Client: What surface does this nanobody cover?

Consultant: A patch of helix and neighboring loops on a DUF2769 domain-containing protein from an uncultured archaeon. The structures and outcomes we discuss are all model predictions, untested by experiment.

Client: The target is: MPKEAQKTFEQNMEAMSKMTPAQMQDKIKDLNKICICVNCPTYIGTGESKLTFCAIGKSTIIKNYKGCLCPNCPVQKTLSLRWDSYCLKGSGKEQSGMK

The starting nanobody is: EVQLVESGGGLVQPGGSLRLSCAASGGTSSYYFNGWFRQAPGKEREFVAAIVWSLGVTAYADSVKGRFTISADNSKNTAYLQMNSLKPEDTAVYYCAKSSNRESYDWGQGTLVTVSS

Folding the sequences together gives this model.
């Protein structure tokens, strides 16, 4: 029997807004394990060490778009995200207009 | 050392189809990205399609979605790009790329695709 239906983006953001810094750090570590930015054409060769920009916000290092894998990324599915180019444009929360 | 060889390019009429292949010899990682890029004369190289086969993830540039399909055959160390409904705008040298790290791609020498009536 499947679990309750997948949380919406808004539900995921609500849950994350209630996390302590330590809980958030652990969540990001888990998401990094399935993030596909490590092989992304926009990411490779930039020297960026962070991942999961969809949750943490845009990179201060990555500047040039060369393609985006995010729409099919496992993190995209996990958080019910619906944008792309997060490393260049900002997190899902930022692109959604949510404060 | 990894060597990448593209094949399957050629001249085709608009609306036609081609299947590109990228055969690789030698691998150093259990985690492989396979991608296709293209460069038209006078333009920058652009992303076309990618597959992260260890995760079953595919991605496509908007300009090719619905027309191109990337796949891989692990038993042959080969990635494929099926190109249908070709347009003159698809004319370019197509490059295969592979990565097992976050720093660089290994590149093939390219195969020319010309779409012309």

Numbering is sequential along each chain. What does S99P do in the binder's CDR3, where serine grazes target N39 and I44?

Consultant: Predicted binding is weaker, so the start remains the working design. No reliable pose emerges. Proline restricts the backbone and removes its NH, which may distort the loop.

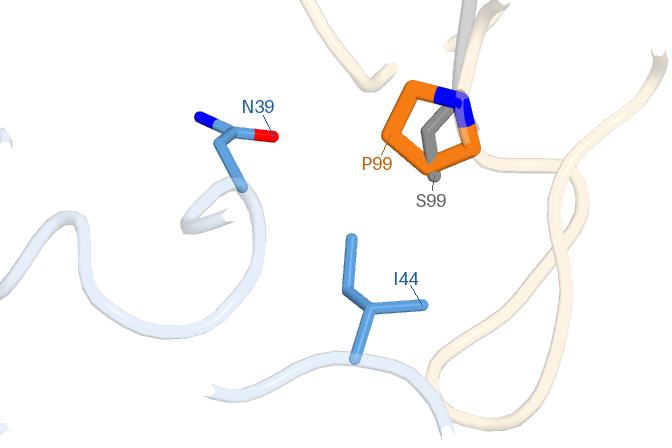
S99P beside target N39 and I44, with the old side chain gray, the new one orange and target residues blue. Dashes in these pictures mark polar contacts in a single prediction; the discussion ignores those that don't recur across predictions.

Client: And Y32L in CDR1? The tyrosine has no consistent target contact.

Consultant: It is a better predicted binder and becomes the working design. L32 makes a backbone hydrogen bond to target N39. Binder F33 shifts from target N39 to P41 and I44, binder F47 trades target L69 for K66, and binder F37 leaves target P41. The smaller side chain may let CDR1 settle differently.

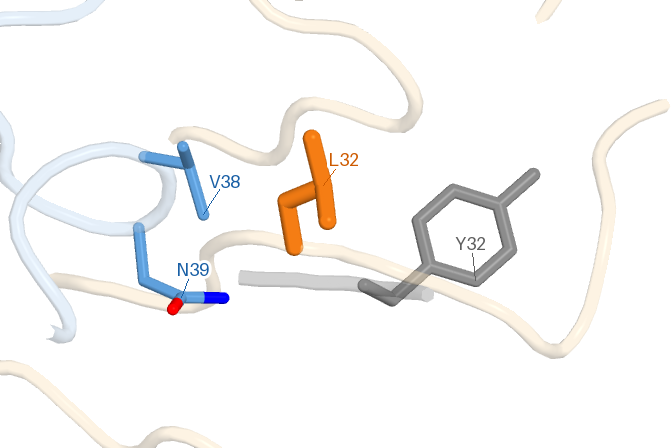
Y32L near target V38 and N39, with the old binder overlaid on the new pose.

Client: What about T58V+N101S? T58 in CDR2 has a backbone hydrogen bond to target N72, and N101 in CDR3 brushes target I44.

Consultant: The calculation disfavors the pair. V58 loses that bond, S101 only skims the target, and binder L32 and F33 lose their recent gains. Either edit could be responsible.

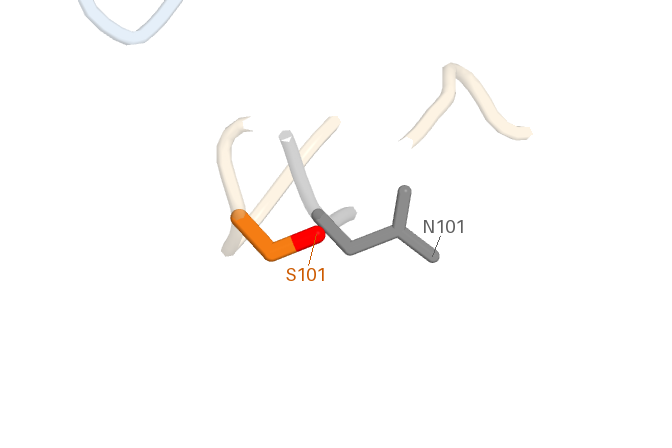
N101S, with no target residue close enough to draw.

Client: What does S99P do on the working design, where serine now rests against target I44?

Consultant: It is predicted to bind far more weakly, with no dependable pose. Two setbacks suggest that this backbone accommodates proline poorly.

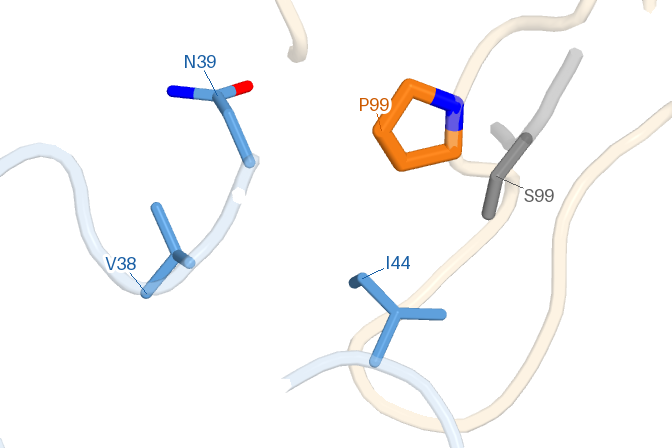
S99P beside target V38, N39 and I44.

Client: And L32Y+R102I? L32 bonds to target N39. In CDR3, R102 lies against target V38, hydrogen bonds to Y43 and pairs backbones with G45.

Consultant: This is a much poorer predicted binder, and its placement is uncertain. It undoes the helpful leucine edit, so isoleucine's own effect is unclear.

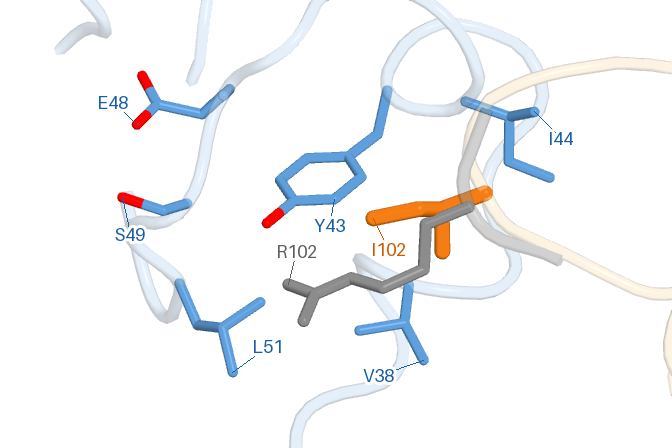
R102I overlaid on the earlier pose, near target V38, Y43 and I44.

Client: What about R102S alone, replacing that arginine beside target V38, Y43 and G45?

Consultant: Predicted binding is far weaker, and no pose is trustworthy. Serine can still make backbone bonds, so the missing ingredient is probably arginine's long side chain with its polar tip.

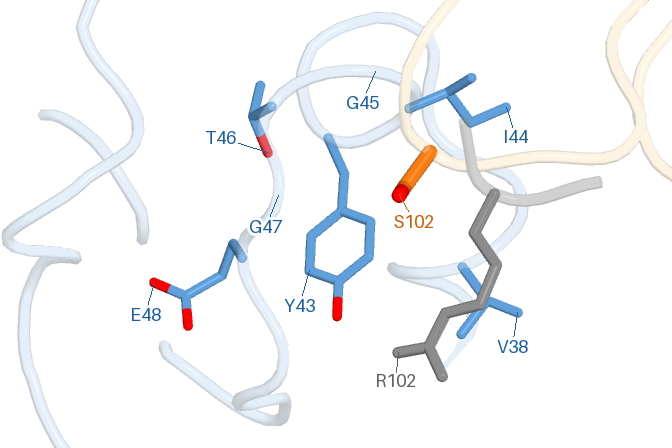
R102S overlaid on the earlier pose, near target V38, Y43 and G45.

Client: How does V57M fare in CDR2, where valine touches target N72?

Consultant: It is strongly disfavored by the calculation. Methionine still meets N72, but binder L32, F33 and A59 lose contacts with target N39, I44 and L69, respectively. The longer chain may nudge the whole binder out of position.

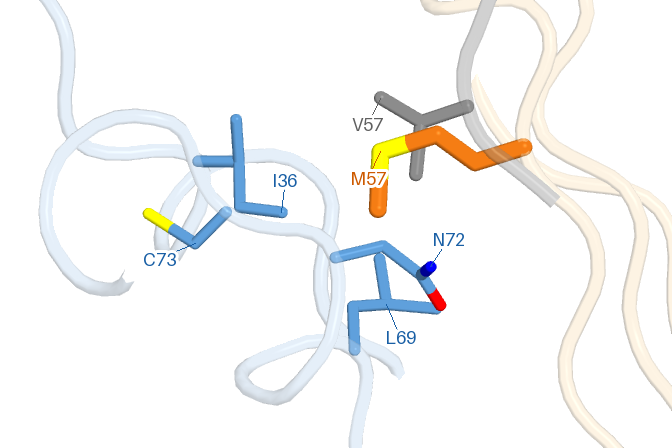
V57M among target I36, L69, N72 and C73.

Client: This round is L55N+S104T. L55 in CDR2 leans on target I36, while S104 in CDR3 grazes target I44.

Consultant: Predicted binding is essentially unchanged, and neither edit is kept. Binder N55 hardly reaches I36, T104 stays peripheral, and F37 regains target P41. The I36 contact may be dispensable, or its loss offset.

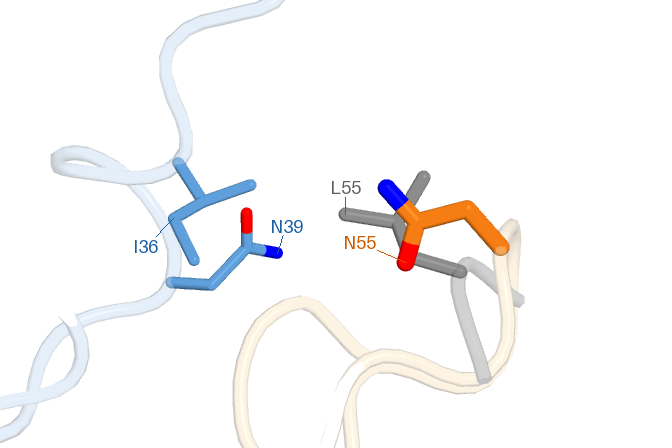
L55N near target I36 and N39.

Client: And E103K in CDR3, where glutamate skims target I44 and G45?

Consultant: It is a poorer predicted binder. Lysine touches them just as lightly, but binder L32 loses its bond to target N39, and binder F33 and S99 leave target I44. The local contacts don't explain why reversing the charge does this.

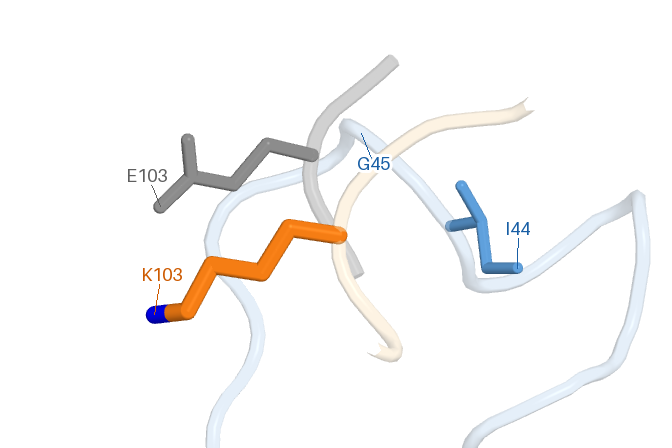
E103K beside target I44 and G45.

Client: What of F33Y+R102Y? F33 in CDR1 covers target P41 and I44, and R102 engages target V38, Y43 and G45.

Consultant: The pair is predicted to bind much more weakly and has no reliable pose. An added hydroxyl may suit the nonpolar patch poorly, though losing arginine could suffice.

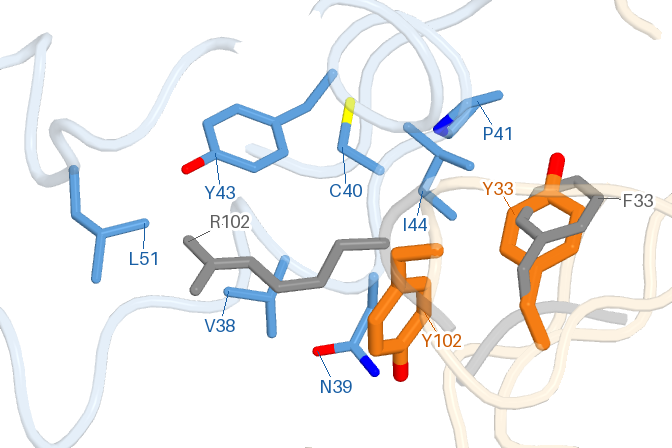
F33Y+R102Y overlaid on the earlier pose, near target V38, P41, Y43 and I44.

Client: And A50L+W53E in CDR2? A50 just reaches target L69, and W53 has no stable partner.

Consultant: Predicted binding is stronger, and both edits join the working design. L50 nestles against target P41 and L69, while E53 finds no steady contact. Binder L32, F47 and V52 gain target I44, Y65 and L69, respectively, although binder F47 leaves P41, A59 leaves L69, and R102 loses its Y43 bond. Leucine plausibly fills a hydrophobic gap, but neither edit is assessed alone.

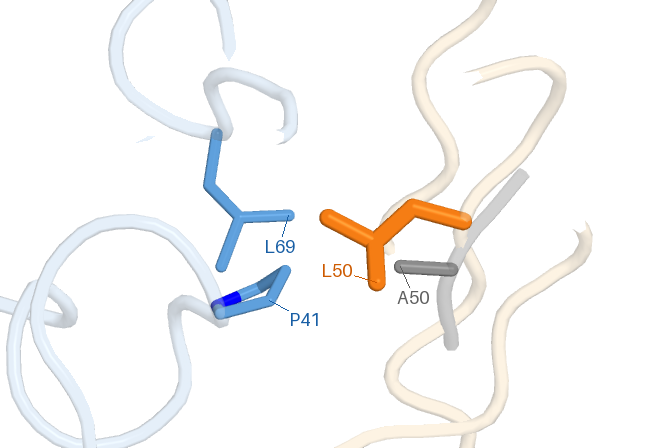
A50L beside target P41 and L69.

Client: What about Y105L in CDR3? Tyrosine sits against target P41 and I44 and hydrogen bonds to K66.

Consultant: It is predicted to bind more tightly and is carried forward. Leucine gives up the hydrogen bond but contacts all three residues. It may fit better among the nonpolar surfaces of P41, I44 and the lysine's carbon chain.

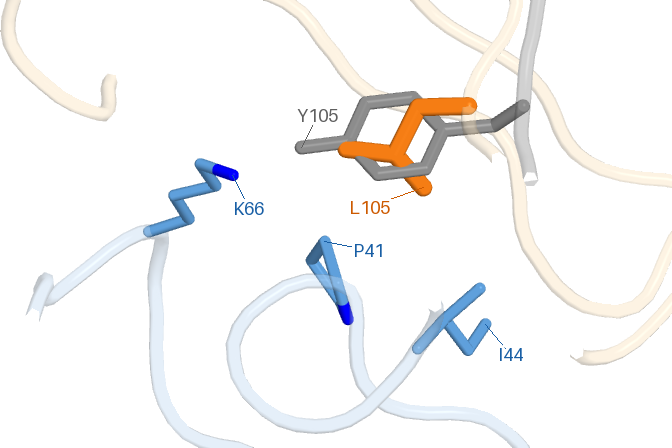
Y105L among target P41, I44 and K66.

Client: And L32V+L105A? L32 contacts target N39 and I44, and L105 contacts target P41, I44 and K66.

Consultant: The calculation heavily disfavors this pair and cannot place it confidently. Shortening both side chains probably removes useful packing around I44, though their shares are unknown.

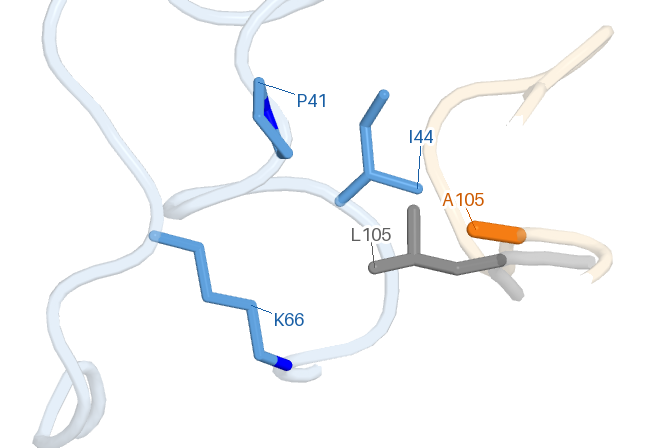
L105A overlaid on the earlier pose, near target P41, I44 and K66.

Client: How about V57F, with valine still against target N72?

Consultant: Predicted binding is weaker. The ring keeps N72 and adds target I36, but binder T58 loses its backbone bond to N72. As with methionine, extra bulk seems to disturb contacts elsewhere.

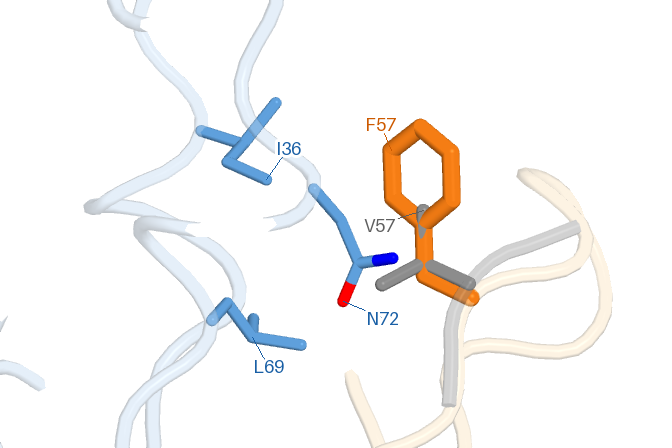
V57F near target I36, L69 and N72.

Client: And L32K, where leucine bonds through its backbone to target N39 and touches I44?

Consultant: It is a far poorer predicted binder. Lysine only brushes N39. Binder L50 and L55 gain contacts, but F33, F37 and T58 lose theirs with target I44, P41 and N72, respectively. A charged group probably fits badly beside the hydrophobic I44.

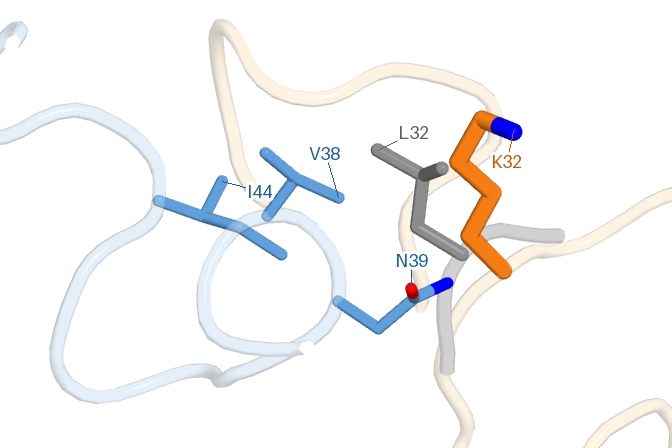
L32K near target V38, N39 and I44.

Client: What does V52Q+E103F do? V52 in CDR2 rests on target N39 and L69, and E103 grazes target I44 and G45.

Consultant: Predicted binding is much weaker. Q52 retains only a slight touch on N39, and F103 stays marginal. Binder L32 gains packing against N39, but L105 leaves target P41 and K66. A polar glutamine may suit L69 poorly, although E103F could also contribute.

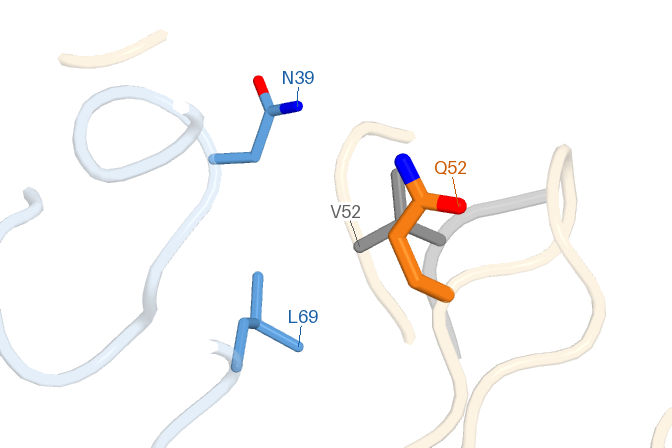
V52Q beside target N39 and L69.

Client: And L32F+L55V? These leucines meet target N39 and I44, and target I36, respectively.

Consultant: The pair is disfavored by the calculation. Both positions keep their partners, but the backbone bond to N39 disappears, and binder F33, F37 and T58 lose the same contacts as with L32K. The ring may be too bulky, as tyrosine seems to be, though L55V's part is unresolved.

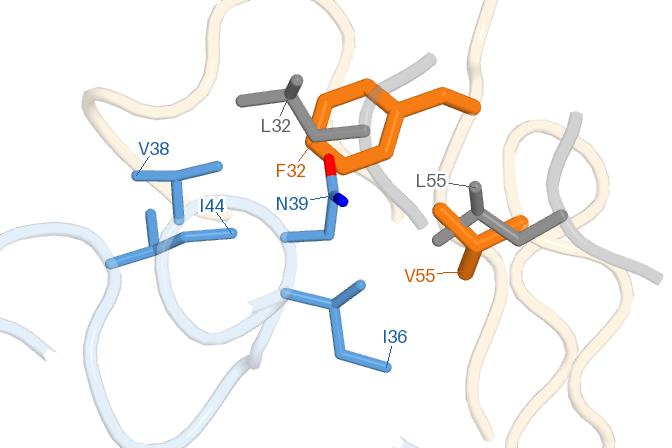
L32F+L55V near target I36, V38, N39 and I44.

Client: Which design comes out best overall?

Consultant: The one carrying Y32L+A50L+W53E+Y105L, a far better predicted binder than the start, with a confidently modelled interface.

Its sequence is: EVQLVESGGGLVQPGGSLRLSCAASGGTSSYLFNGWFRQAPGKEREFVALIVESLGVTAYADSVKGRFTISADNSKNTAYLQMNSLKPEDTAVYYCAKSSNRESLDWGQGTLVTVSS

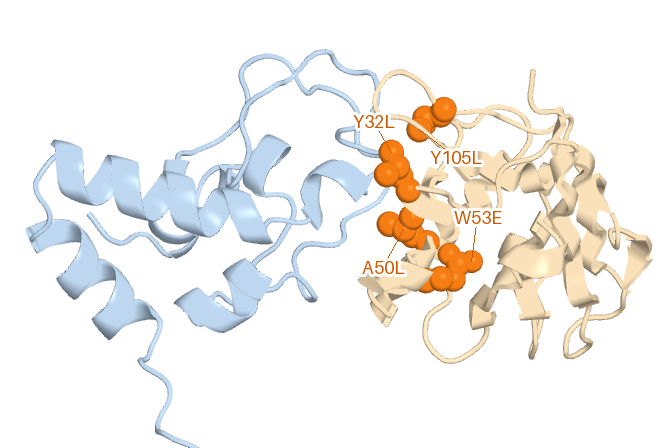
The whole final complex, with the target pale blue, the binder pale orange and side chains that differ from the start as orange spheres.

Client: So what does this target want from a binder?

Consultant: The predictions favor hydrophobic coverage of target P41, I44 and L69, supplied by binder leucines at 32, 50 and 105, valine at 52 and phenylalanine at 33. The binder's framework rings extend it, with F37 on target P41 and K66, and F47 along target Y65 to G67.

Around that core, they favor backbone hydrogen bonds from binder L32 to target N39 and from binder T58 to target N72. They also favor arginine at binder position 102, which in the final model reaches target V38, Y43 and G45.

They disfavor proline at binder position 99, bulkier replacements for valine at 57, lysine at 32 or 103, and probably aromatic rings at 32. Fit appears to matter more than size, since a larger side chain can gain a contact yet weaken predicted binding.